User: How does this antibody Fv sit on its target, an acylphosphatase from Teratosphaeriaceae?

Target: MSKRITYKVEGDVQGVNYRSFAVQKANGLNITGWAKNESDGTVGGEAQGDASSIDKFVEHLRMGPSAAKVSKVDHSDIETKNSDNGFER

Starting design: VH: EVQLVQSGAEVKKPGSSVKVSCKASGGSFRRSISSWVRQAPGQGLEWMGGYHPFLETANYAQKFQGRVTITADESTSTAYMELSSLRSEDTAVYYCARLVYRYSGGSSYIKKAFAYWGQGTLVTVSS VL: DIQMTQSPSSLSASVGDRVTITCRASQSIYTSLNWYQQKPGKAPKLLIYDASSLESGVPSRFSGSGSGTDFTLTISSLQPEDFATYYCQQDYRRPYTFGQGTKLEIK

Expert: The structures and outcomes here all come from computational prediction, and none is measured. Numbering is sequential along each chain; H: and L: mark the antibody's heavy and light chains, and unprefixed residues are the target's.

The heavy chain covers a target helix. H:Arg31 forms salt bridges with Asp55 and Glu59, while H:Ile33, H:His52, H:Phe54 and H:Leu55 line the stretch from Asp55 to Met63. CDR-H3 runs alongside the strand around Ser71. The light chain meets Asp12, Lys69 and the loop carrying Ser66 and Ala67.

User: What happens with phenylalanine in place of H:Tyr101 and glutamine in place of L:Glu55?

Expert: H:Tyr101 rests against Arg62 and Met63; L:Glu55 has no lasting target contact. The variant is predicted to bind better and becomes the best design so far. H:Phe101 keeps only Met63, and L:Gln55 stays uninvolved. Elsewhere, L:Ser32 gains a hydrogen bond to Lys69, and H:Gly106 loses its backbone bond to His75. A less polar ring may suit methionine, but neither substitution is tested alone.

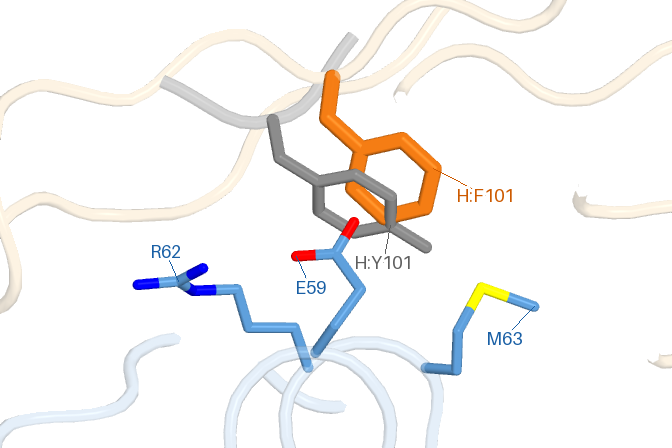
Phenylalanine in place of H:Tyr101, with the old side chain gray, the new one orange, and the target's Glu59, Arg62 and Met63 blue. Throughout, dashed lines are the polar contacts of just the one model drawn; the discussion ignores those that don't recur across predictions.

User: And aspartate in place of H:Ser108?

Expert: In the best design so far, this serine only grazes Ser71 and Lys72. Predicted binding is stronger, so the substitution is kept. Aspartate grazes the same residues. Attraction to the positive Lys72 is plausible, though the contacts show no clear cause.

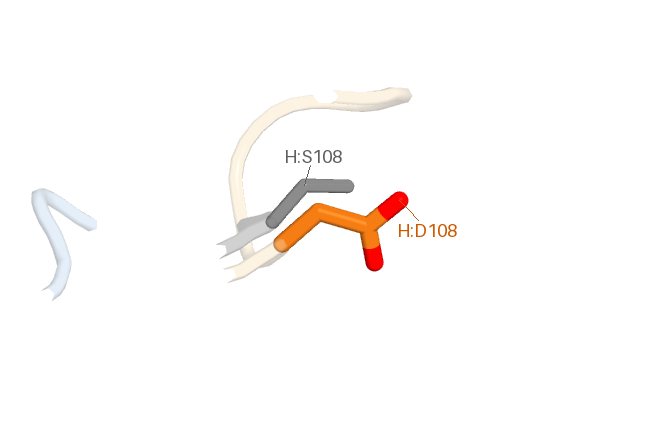
Aspartate in place of H:Ser108, with no target residue near enough to draw.

User: What about leucine in place of H:Phe54?

Expert: This CDR-H2 ring lies across Asp55, Lys56 and Glu59. Leucine is predicted to weaken binding, so phenylalanine stays. The smaller side chain loses Asp55, suggesting that the broad ring covers the helix better.

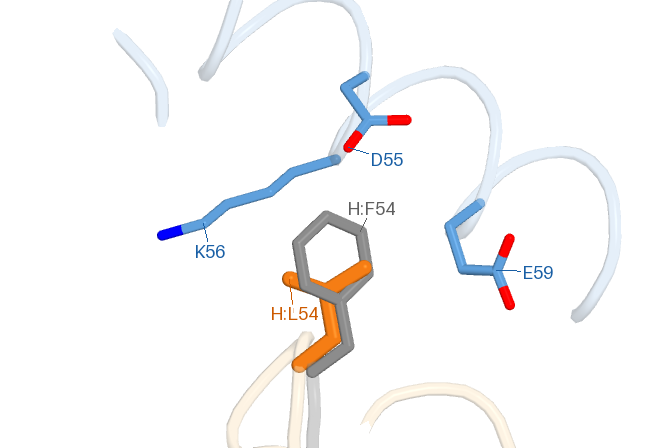
Leucine in place of H:Phe54, beside Asp55, Lys56 and Glu59.

User: How about histidine in place of H:Phe54, with glutamate in place of L:Ser32?

Expert: The phenylalanine covers that same helix patch, and L:Ser32 hydrogen-bonds to Lys69. The pair is predicted to bind far worse and is dropped. Histidine bonds to Asp55 and touches Lys56 but loses Glu59. Glutamate forms a salt bridge with Lys69, while L:Asp91 loses its own and L:Arg94 loses a backbone bond to Ser66. The new bridge may merely displace an existing one.

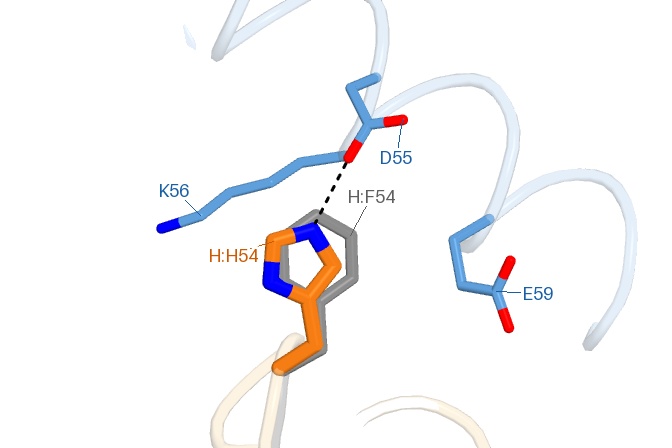
Histidine in place of H:Phe54, beside Asp55, Lys56 and Glu59.

User: What does tyrosine in place of L:Arg94 do?

Expert: This CDR-L3 arginine lies against Ser66 and hydrogen-bonds to the backbones of Gly64 and Ser66. Predicted binding is much weaker, and arginine stays. Tyrosine only brushes Met63, while L:Arg93 loses its packing against Ala67 and H:Tyr109 against Ser71. A rigid ring probably cannot reproduce arginine's flexible reach to the loop backbone.

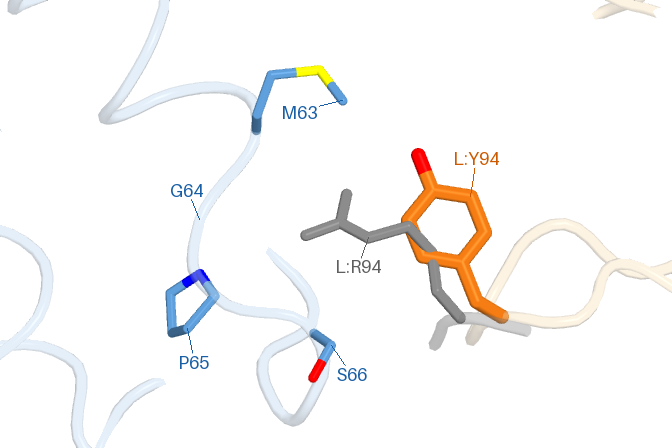
Tyrosine in place of L:Arg94, near Met63, Gly64, Pro65 and Ser66.

User: And alanine in place of H:Leu55, with isoleucine in place of H:Ser107?

Expert: The leucine nestles against Lys56, Glu59 and His60; the serine's backbone bonds to Lys72. This variant is predicted to bind far more weakly and is set aside. It has no reliable modelled placement, so lost helix packing is only a possible cause.

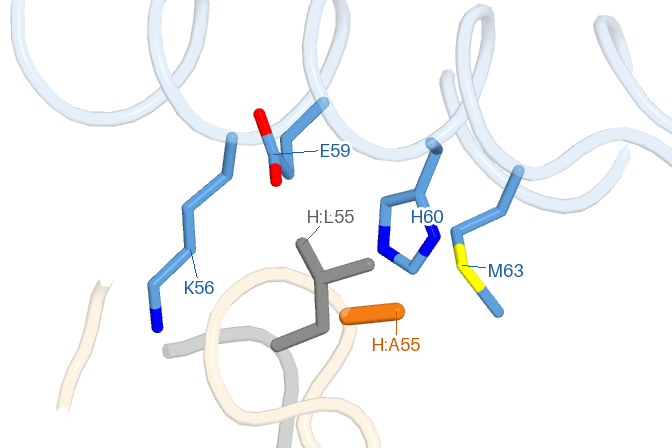
Alanine in place of H:Leu55, overlaid on the earlier design's pose near Lys56, Glu59, His60 and Met63.

User: What about tryptophan in place of both L:Arg93 and L:Arg94?

Expert: L:Arg93 touches Ala67 and bonds to its backbone, while L:Arg94 holds Gly64 and Ser66. The substitutions are predicted to weaken binding greatly, and neither is kept. The new contacts are uncertain, but bulky rings may fit this loop poorly.

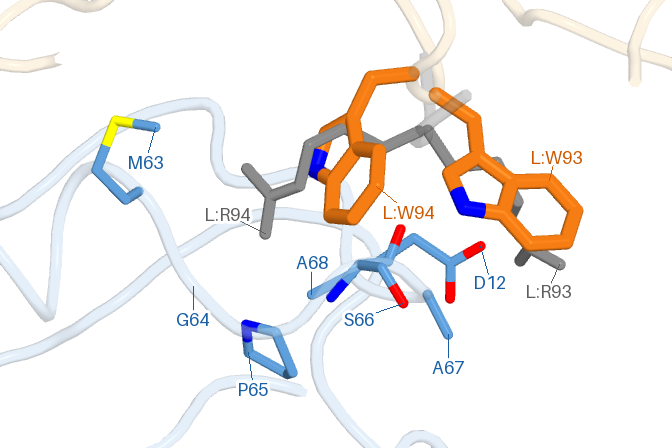
Tryptophan in place of L:Arg93 and L:Arg94, with Asp12 and Met63 through Ala68.

User: How does alanine in place of H:Tyr109 fare with leucine in place of H:Lys112?

Expert: The tyrosine leans on Ser71 and Lys72; the lysine sits near the similarly charged Lys69. Predicted binding is far weaker, so both originals remain. No dependable pose emerges. Losing the ring may outweigh any relief of charge repulsion, though the effects cannot be separated.

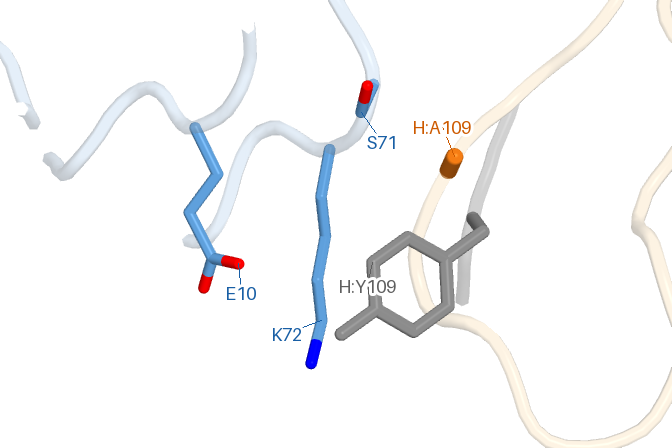
Alanine in place of H:Tyr109, overlaid on the earlier design's pose near Glu10, Ser71 and Lys72.

User: And tyrosine in place of H:Arg31, with leucine in place of H:Phe54?

Expert: H:Arg31 pairs with Asp55 and Glu59, though close to the positive Arg62; H:Phe54 spans Asp55, Lys56 and Glu59. The variant is predicted to bind much worse and is discarded. Tyrosine touches both acids and hydrogen-bonds to Asp55, leucine again misses Asp55, and L:Arg94 loses its backbone bond to Ser66. The setback exceeds that of leucine alone, suggesting the salt bridges matter.

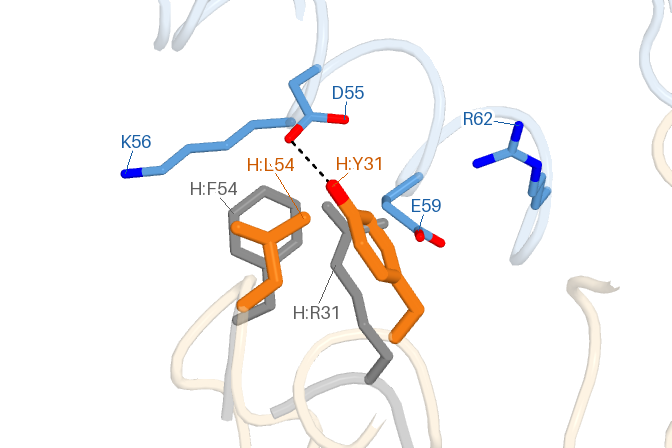
Tyrosine in place of H:Arg31 and leucine in place of H:Phe54, beside Asp55, Lys56, Glu59 and Arg62.

User: What about valine in place of H:Ile110 and alanine in place of L:Ser32?

Expert: H:Ile110 contacts Arg62 and Ser71, pairing backbones with the latter; L:Ser32 bonds to Lys69. This pair is predicted to bind more weakly and is not kept. Valine retains those contacts and adds Val70, and H:Asp108 gains packing and a backbone bond with Val73. However, alanine cannot make serine's side-chain bond, and H:Tyr109 loses Ser71. Those losses may outweigh the gains.

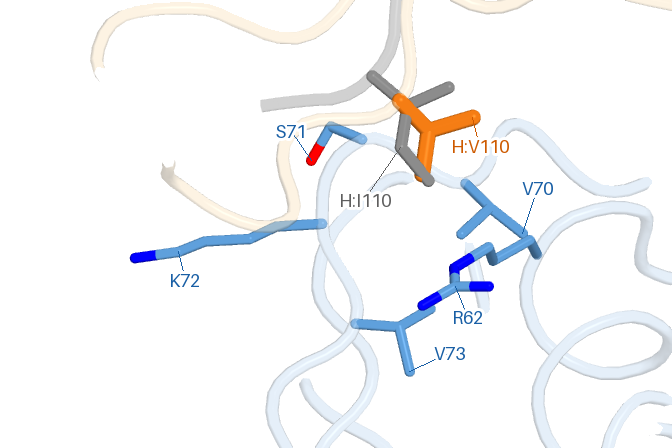
Valine in place of H:Ile110, with Arg62 and Val70 through Val73.

User: What follows from asparagine in place of H:Ser28 and glutamate in place of L:Asp91?

Expert: H:Ser28 has no persistent target contact, and L:Asp91 forms a salt bridge with Lys69. The variant is predicted to bind more tightly and becomes the best design so far. Asparagine remains uninvolved, and glutamate keeps the bridge. Its extra length may improve the geometry, but the contacts don't establish which substitution helps.

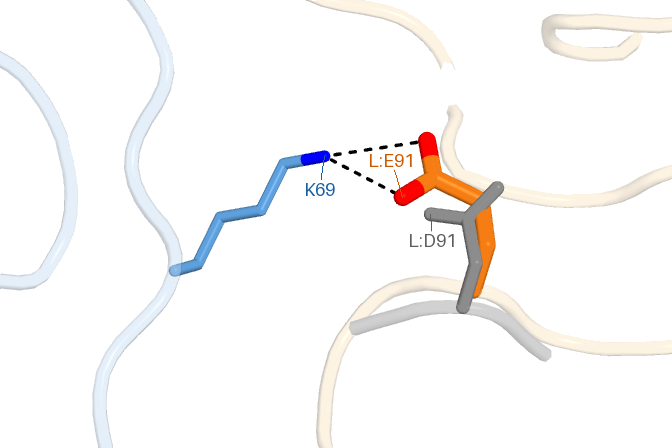
Glutamate in place of L:Asp91, beside Lys69.

User: And phenylalanine in place of both H:Leu55 and L:Arg93?

Expert: H:Leu55 touches Lys56, Glu59 and His60; L:Arg93 holds Ala67 and now also pairs with Asp12. Predicted binding is much weaker, so neither is adopted. The pose is too uncertain to read, though crowding at the helix could contribute.

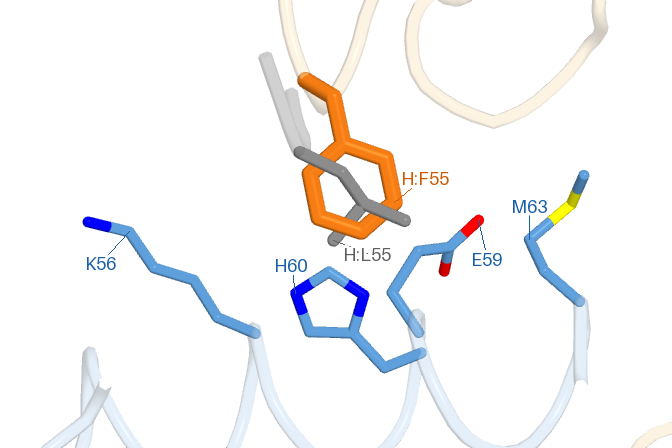
Phenylalanine in place of H:Leu55, near Lys56, Glu59, His60 and Met63.

User: How about serine in place of H:Phe101 and isoleucine in place of L:Arg93?

Expert: The ring touches Met63, and the arginine engages Asp12 and Ala67. Predicted binding is about the same, and the best design so far stands. Serine makes no stable contact, and isoleucine keeps only the Ala67 packing. Other shifts may compensate: L:Tyr92 settles against Asp12, L:Arg94 bonds to the Met63 backbone, and H:Lys112 is no longer near Lys69.

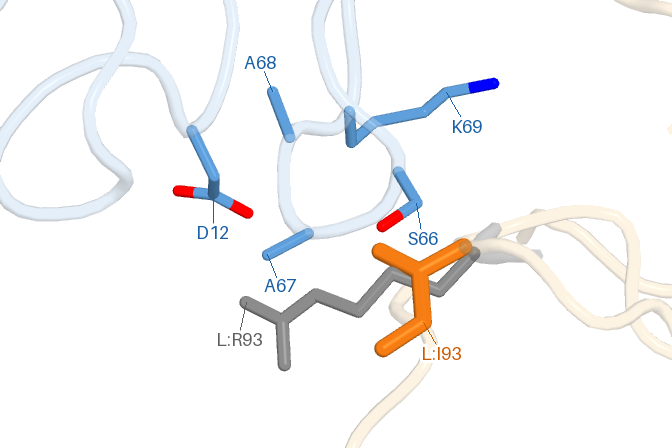
Isoleucine in place of L:Arg93, with Asp12 and Ser66 through Lys69.

User: What about arginine in place of H:Phe101 and glycine in place of H:Ser107?

Expert: H:Phe101 rests on Met63, while H:Ser107 now has no consistent contact. The variant is predicted to bind far worse and is dropped. Arginine trades Met63 for a salt bridge with Glu59, and glycine skims Val73 and Asp74. A positive charge near Arg62 or a floppier CDR-H3 could be responsible.

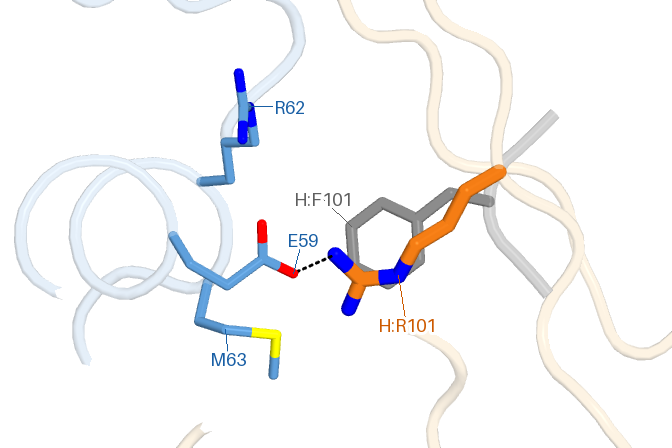
Arginine in place of H:Phe101, beside Glu59, Arg62 and Met63.

User: And tyrosine in place of H:Asn59, with lysine in place of L:Arg94?

Expert: H:Asn59 scarcely reaches Met63; L:Arg94 bonds to the Gly64 backbone and touches Ser66. The pair is predicted to weaken binding and is not carried forward. Tyrosine packs against Met63, but lysine only brushes Met63 and Ser66. Positive charge alone seems not to replace arginine's hydrogen bonding, although tyrosine may share the blame.

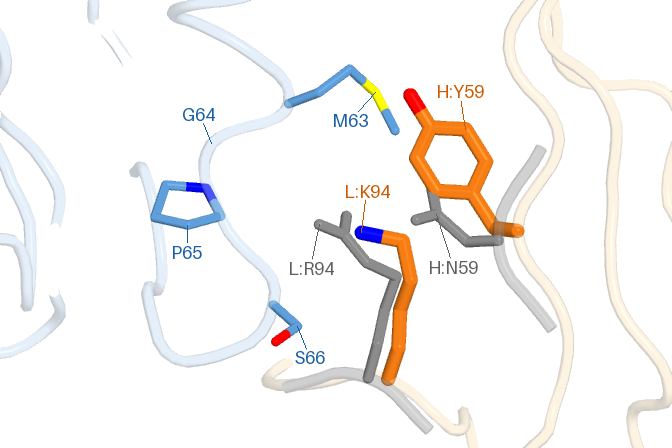
Tyrosine in place of H:Asn59 and lysine in place of L:Arg94, near Met63 through Ser66.

User: Which design is best overall, and what does this target want from a binder?

Expert: The best carries H:Asn28, H:Phe101, H:Asp108, L:Gln55 and L:Glu91. It is predicted to bind far better than the start, with a confidently modelled interface.

Final design: VH: EVQLVQSGAEVKKPGSSVKVSCKASGGNFRRSISSWVRQAPGQGLEWMGGYHPFLETANYAQKFQGRVTITADESTSTAYMELSSLRSEDTAVYYCARLVFRYSGGSDYIKKAFAYWGQGTLVTVSS VL: DIQMTQSPSSLSASVGDRVTITCRASQSIYTSLNWYQQKPGKAPKLLIYDASSLQSGVPSRFSGSGSGTDFTLTISSLQPEDFATYYCQQEYRRPYTFGQGTKLEIK

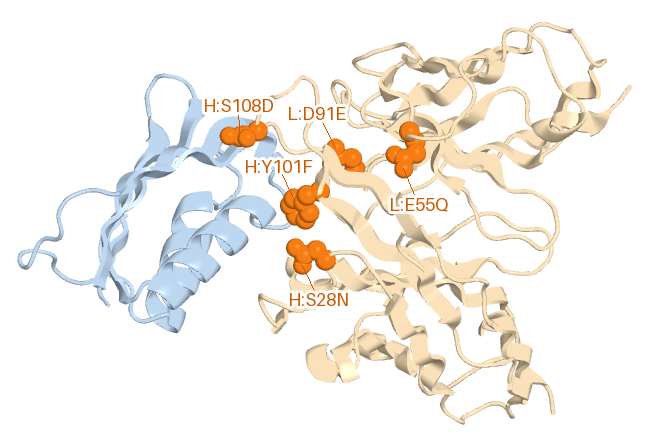
The whole final complex, with the target pale blue, the binder pale orange and side chains that differ from the start as orange spheres.

At the helix, the predictions favor a positive H:Arg31 facing Asp55 and Glu59, a broad nonpolar ring at H:54, and probably a medium-sized aliphatic side chain at H:55. Along the strand, they favor aspartate at H:108 and retain the packing of H:Tyr109 and H:Ile110. Lys69 appears best served by an acid at L:91 and a small hydrogen-bonding partner at L:32, and the Gly64 loop by arginine at L:94.

H:101 and L:93 tolerate some change, at least together. The predictions argue against aromatics at L:94, shrinking H:Phe54 and, less certainly, adding charges aimed at target residues that already have salt-bridge partners.